Q: The target is a Rap1a immunity protein domain-containing protein from Betaproteobacteria: MPHIHRSHFTWNLLRAAAAALALGLACNAASAMTLREMRALEKSDKKQGENYINYFLVGAMEGALEAHNQAVRNGAKPSICLNGRRLEPHMARSLFDTELKRNVGVYEADMSVQLVIANALTTVYAC

The starting nanobody, numbered sequentially along its chain, is: QVQLVESGGGLVQAGGSLRLSCAASGFDISTALTHWYRQAPGKEREWVAAILASIGYIHYADSVKGRFTISRDNAKNTVYLQMNSLKPEDTAVYYCNVVYSPTVDTTEQYWGQGTQVTVSS

Backbone model:
């Protein structure tokens, strides 16, 4: 997850936001992006901020699915059932935006984007 | 139908610990988003922590991060808040809040009655 103002080499550990997240095992204990931070990013650079958030949401959706699958492998009752459906990357933004619209007043600004999309998945693809 | 009952509050000295419970009936917490909120006298209600029980996603407010731990026991249909290193500013009534969406068209929000936590210096 890049922060542009950190380009002068203290930045190296924070640039592991891409699909190669695990490679550095940079202990970028990935701070969940809060709704407040997401909205600030959208305002600061509308086009590039939107692109970054869209990619982040894809990763958040895929991460929630993997966390769910791991929990089921360990004995948890399934809570996300795709029933042969495939989640395409572009659906991540739609799931997220729809969840915020549907649940106005549920999500506090300091809650994570990841929590929102995870709850959307458990609702939309409920077993 | 749906009921949330908080318990475990009390009086404790600064630096002490308490464990709050939110016992749910009428729905399965393993499918819900559960929050803890708190409200001190004369203040607005403040969000403290959240858990999405189905996949174990957890998030804390900055003011309690590192001191409080939210958890659940699905067999007892209960969510917990372990509060360590308590400070006088943690004094409040603590409320359990559940968001339950049985369908994409329906979101239900439930609140417990609250449990008082008082931290003396």

A: All structures and binding outcomes discussed here are computed predictions, not measurements.

Q: Does the D28W, V99D mutant retain, exceed or fall short of the starting design's binding?

A: It is predicted to fall far short. The binder loses D28's salt bridge to target K77, and tryptophan finds no steady partner. Binder V99 rests against target V106, whereas aspartate meets target A40 in a different pose. A charge probably suits that nonpolar contact poorly, but either replacement could be responsible. The starting design remains the parent.

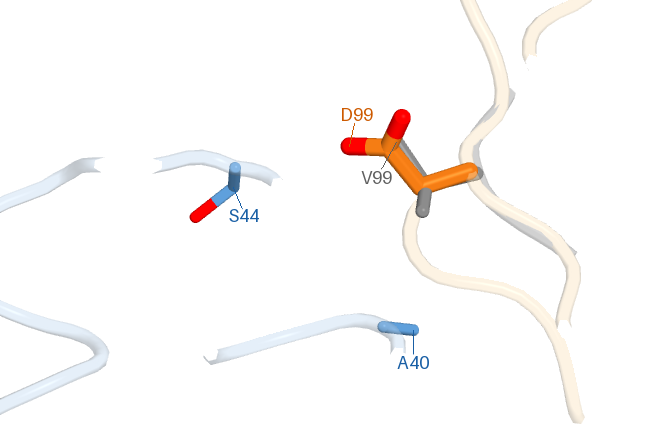
V99D near target A40 and S44, with the old binder overlaid on the new pose (old side chain gray, new orange, target blue). The close-ups each come from a single predicted structure, whose polar contacts are dashed; only those that persist from model to model count as bonds in the text.

Q: Does S101L improve binding, or is it a liability?

A: It's a large predicted liability. In the binder's CDR3, serine hydrogen-bonds to target R102 and touches target T123; leucine keeps only the latter contact. Binder H59 also loses its bond to the backbone of target S112. The missing hydroxyl and extra bulk may both matter.

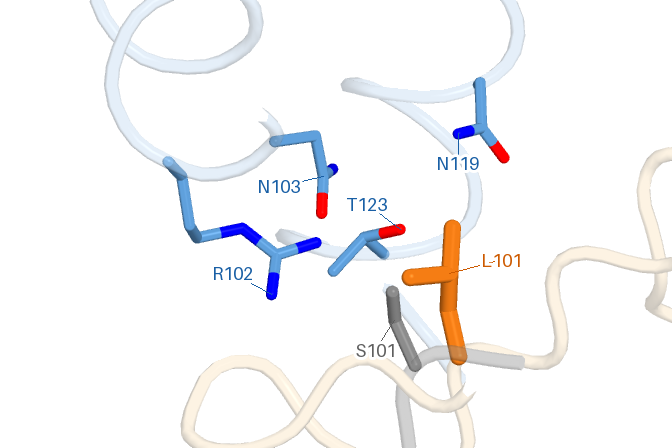
S101L beside target R102 and T123.

Q: Evaluate L33Y with S54G: better binder, worse binder or equivalent?

A: A far worse binder, as modelled. In the parent, L33 in CDR1 lies against target Y107 and L115, while S54 in CDR2 grazes target S79 and T122. The mutant cannot be placed reliably, so its contacts offer no explanation.

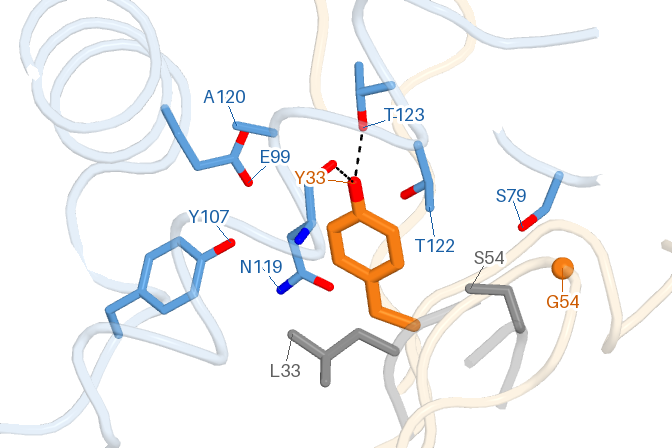
L33Y and S54G with target S79, Y107 and T122.

Q: Does L33V with Y57F match, exceed or fall short of the parent?

A: Predicted binding falls far short. Binder V33 keeps target L115 but trades Y107 for N119, which binder L52 stops touching. In CDR2, phenylalanine keeps target Q114 and L115 but loses A118 and A64, including tyrosine's hydrogen bond to the A64 backbone. Either trimmed side chain could account for the drop.

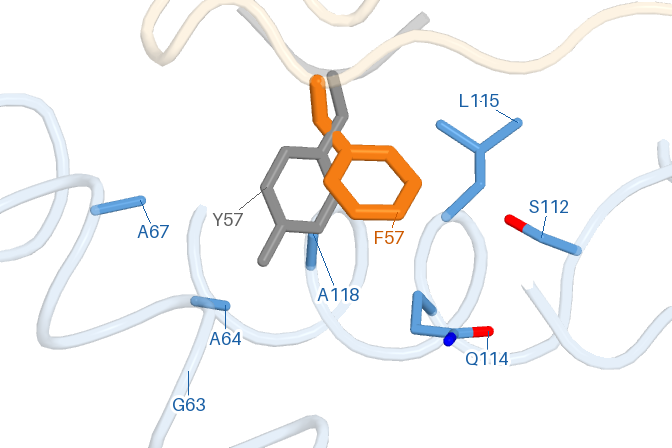
Y57F among target A64, Q114, L115 and A118.

Q: Is S101A an improvement or a liability?

A: A predicted liability. Alanine still touches target T123 but cannot make serine's hydrogen bond to target R102. Since it adds no bulk, the hydroxyl itself appears useful.

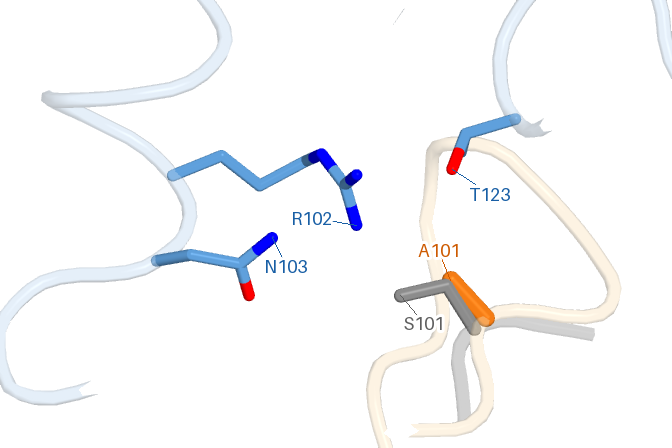
S101A beside target R102, N103 and T123.

Q: Is Y57F with S101G better, worse or equivalent?

A: Far worse, by prediction. The pair removes the hydroxyls that bond to the target's A64 backbone and R102. That is a plausible cause, though no dependable pose emerges to confirm it.

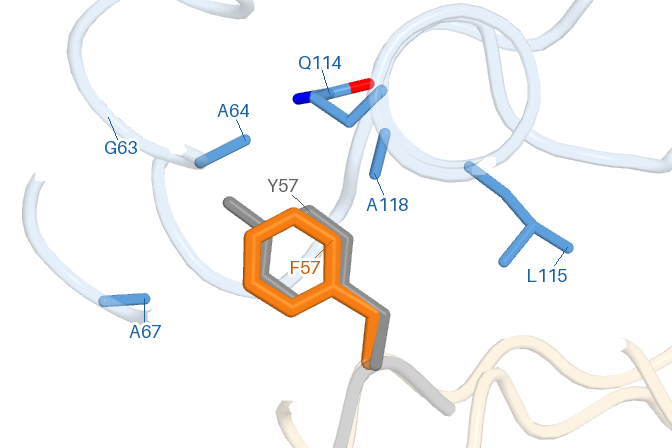
Y57F with target A64, Q114 and L115.

Q: Does T107S retain, exceed or fall short of the parent's binding?

A: It is expected to retain it. The binder's CDR3 threonine hydrogen-bonds to target R102 and N103. Serine keeps the N103 bond, while the backbone of binder T106 picks up R102, so the methyl group seems dispensable. With no gain, the parent stays unchanged.

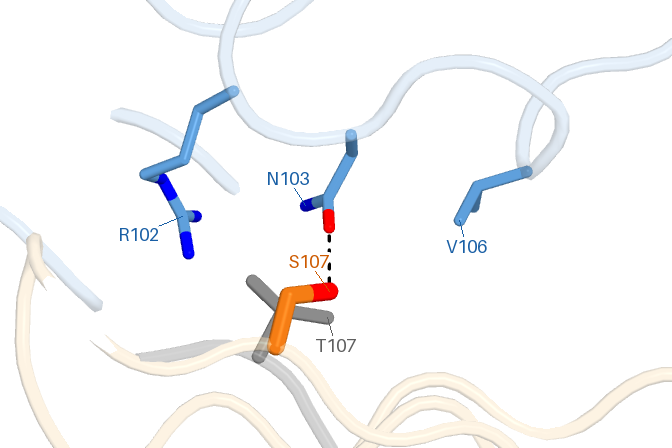
T107S near target R102 and N103.

Q: Does L52V help binding or hurt it?

A: It improves predicted binding. Leucine in CDR2 presses against target A118 and N119, which the shorter valine only brushes. Meanwhile, binder A50 meets target L115, and binder Y57 gives up packing against target A64 and gains a hydrogen bond to target S112. A smaller side chain may let its neighbours settle more favorably. This mutant becomes the parent.

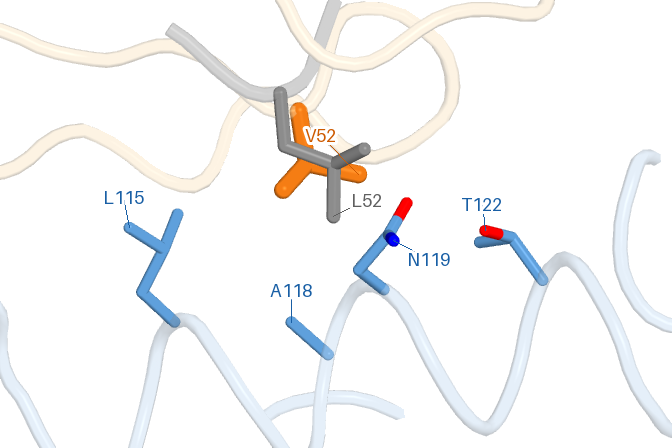
L52V facing target L115, A118, N119 and T122.

Q: Evaluate T107V: better, worse or equivalent?

A: A worse binder, as computed. Valine has nearly threonine's shape and still touches target R102 and N103, but the hydrogen bonds disappear. A side chain this short apparently benefits from a hydroxyl beside those polar residues.

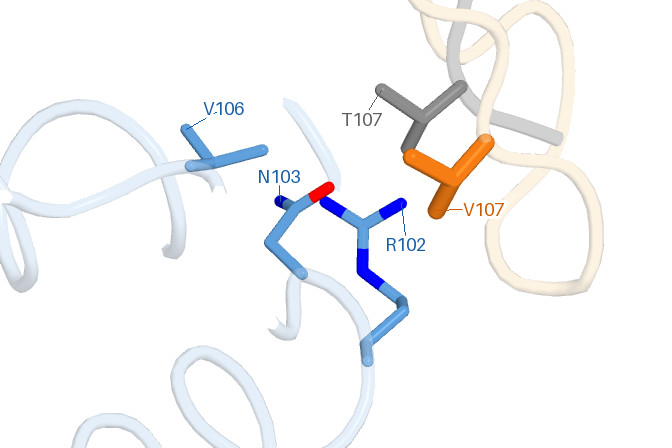
T107V beside target R102 and N103.

Q: Does H35I with H59L match, exceed or fall short of the parent?

A: It exceeds the parent's predicted binding. Isoleucine in CDR1 keeps histidine's contact with target M111. Leucine in CDR2 loses the bond to the target's S112 backbone but still touches M111 and S112, and adds L115. Nonpolar side chains plausibly suit this methionine and leucine patch, though neither replacement can take sole credit.

Elsewhere, binder W47 gains a hydrogen bond to target D110, binder V52 reaches target A118, and binder Y37 leaves target E108. Binder T107 now rests against target R102 without bonding to it. Both replacements join L52V in the parent.

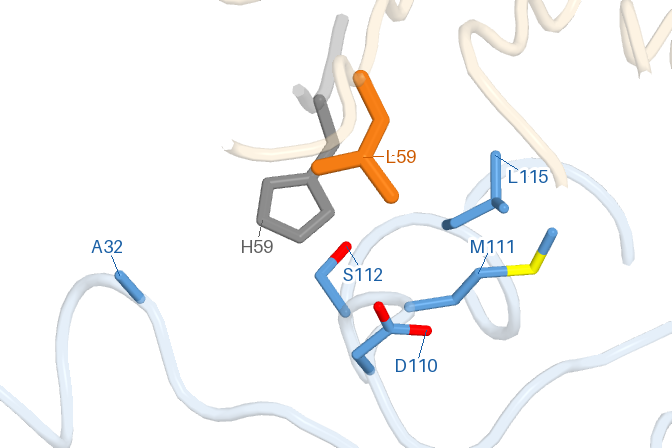
H59L with target M111, S112 and L115.

Q: Does I55L with Y57W improve binding, or is it a liability?

A: The prediction makes it a liability. At binder position 55, leucine touches the same target residues as isoleucine: H68, I80, A118 and T122. Tryptophan keeps target Q114, L115 and A118 but loses tyrosine's bond to S112, and binder T107 slips off target R102. The lost bond is a reasonable suspect, although leucine's different shape may contribute.

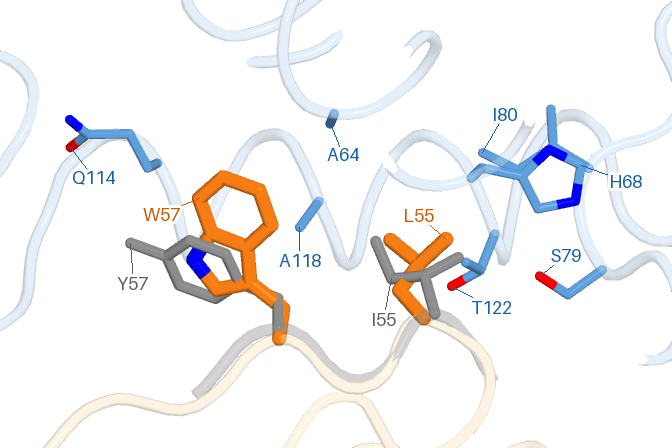
I55L and Y57W among target H68, I80, Q114, A118 and T122.

Q: Is I35H with T107V better, worse or equivalent?

A: It is modelled as far worse. It returns a polar ring to the position facing target M111 and removes the hydroxyl that bonds to target N103. No trustworthy pose results. T107V alone costs less in the earlier parent, which hints that binder I35 matters.

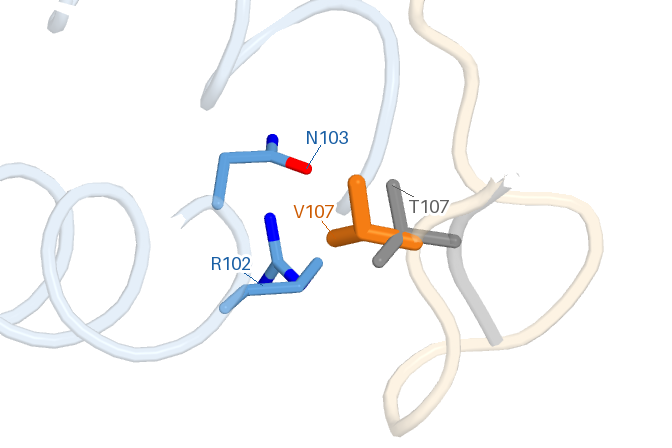
T107V overlaid on the earlier design's pose, near target R102 and N103.

Q: Does T107E retain, exceed or fall short of the parent's binding?

A: It is expected to fall far short. Glutamate touches target R102 without forming a salt bridge, and the bond to target N103 is lost. The likely cost is an interface charge left without a bonding partner.

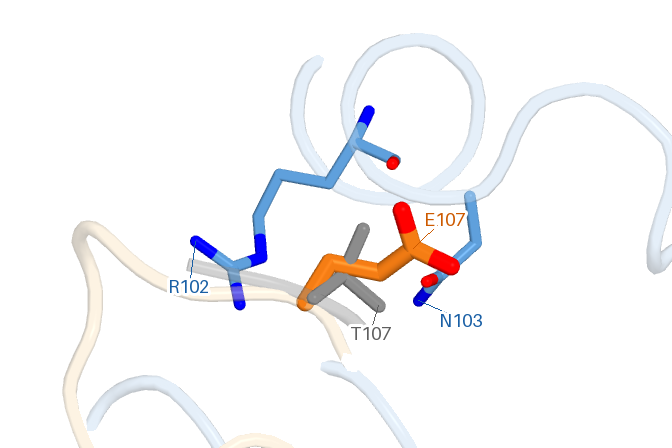
T107E beside target R102 and N103.

Q: Is L59I an improvement or a liability?

A: Neither; it's predicted to be neutral. Isoleucine keeps target M111 and L115 but drops S112, while binder T107 loses contact with target R102. Covering the two nonpolar residues seems to be what counts. The parent keeps leucine.

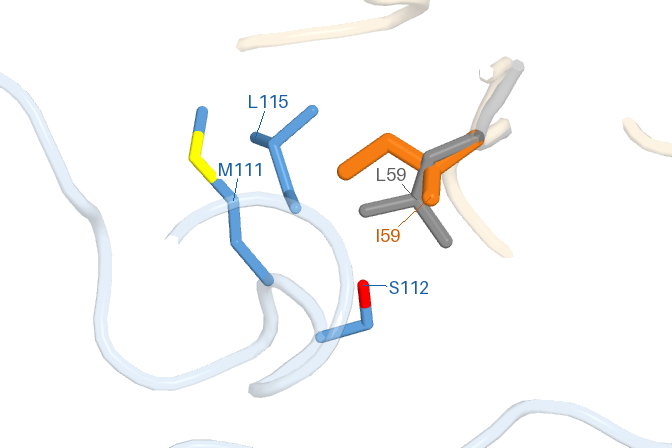
L59I against target M111, S112 and L115.

Q: Evaluate V99I with T107M: better, worse or equivalent?

A: Equivalent in predicted binding. Isoleucine, like valine, sits against target V106, while methionine only skims target R102 and N103 and loses the hydrogen bond. Binder Q109 leaves target V106, but binder Y37 regains its bond to target E108, which may compensate. Neither replacement is carried forward.

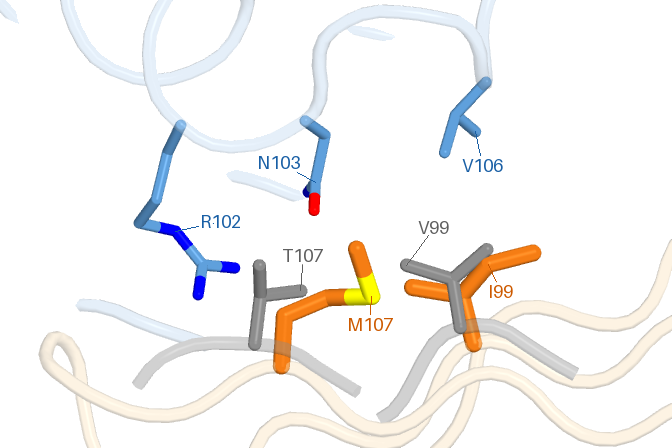
V99I and T107M with target R102, N103 and V106.

Q: Which design comes out best overall?

A: The one carrying H35I, L52V and H59L, predicted to bind far better than the start, with a confidently modelled interface: QVQLVESGGGLVQAGGSLRLSCAASGFDISTALTIWYRQAPGKEREWVAAIVASIGYILYADSVKGRFTISRDNAKNTVYLQMNSLKPEDTAVYYCNVVYSPTVDTTEQYWGQGTQVTVSS

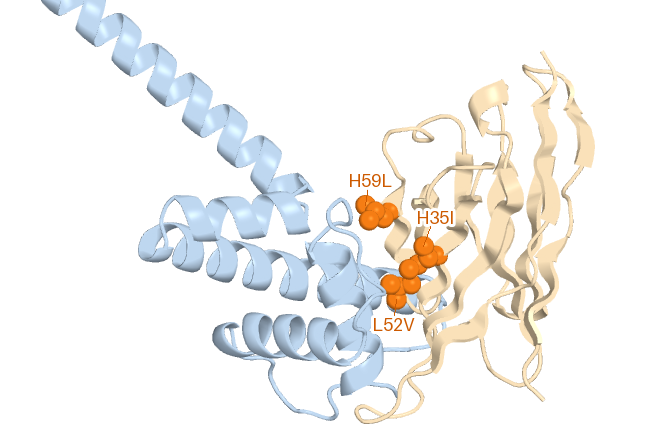
The final complex, with the target pale blue, the binder pale orange and the H35I, L52V and H59L side chains as orange spheres.

Q: What does this target want from a binder?

A: The predictions favor nonpolar coverage of target M111, L115 and A118, using binder I35, leucine or isoleucine at 59, and a compact valine at 52. Binder L33, W47, A50, I55, V99 and V104 supply the surrounding packing, though none is tested alone.

They also favor serine at binder position 101, even though it makes no steady contact in the final model, and probably tyrosine at 57, whose hydroxyl bonds to target S112. Threonine or serine suits binder position 107, opposite target N103, while methionine is tolerated alongside V99I.

They argue against leucine or alanine at binder position 101, and valine or glutamate at 107. Aspartate at 99 and the replacements tried at 28, 33, 54, 55 and 57 also fare poorly, but they appear only in pairs, so their individual costs remain uncertain.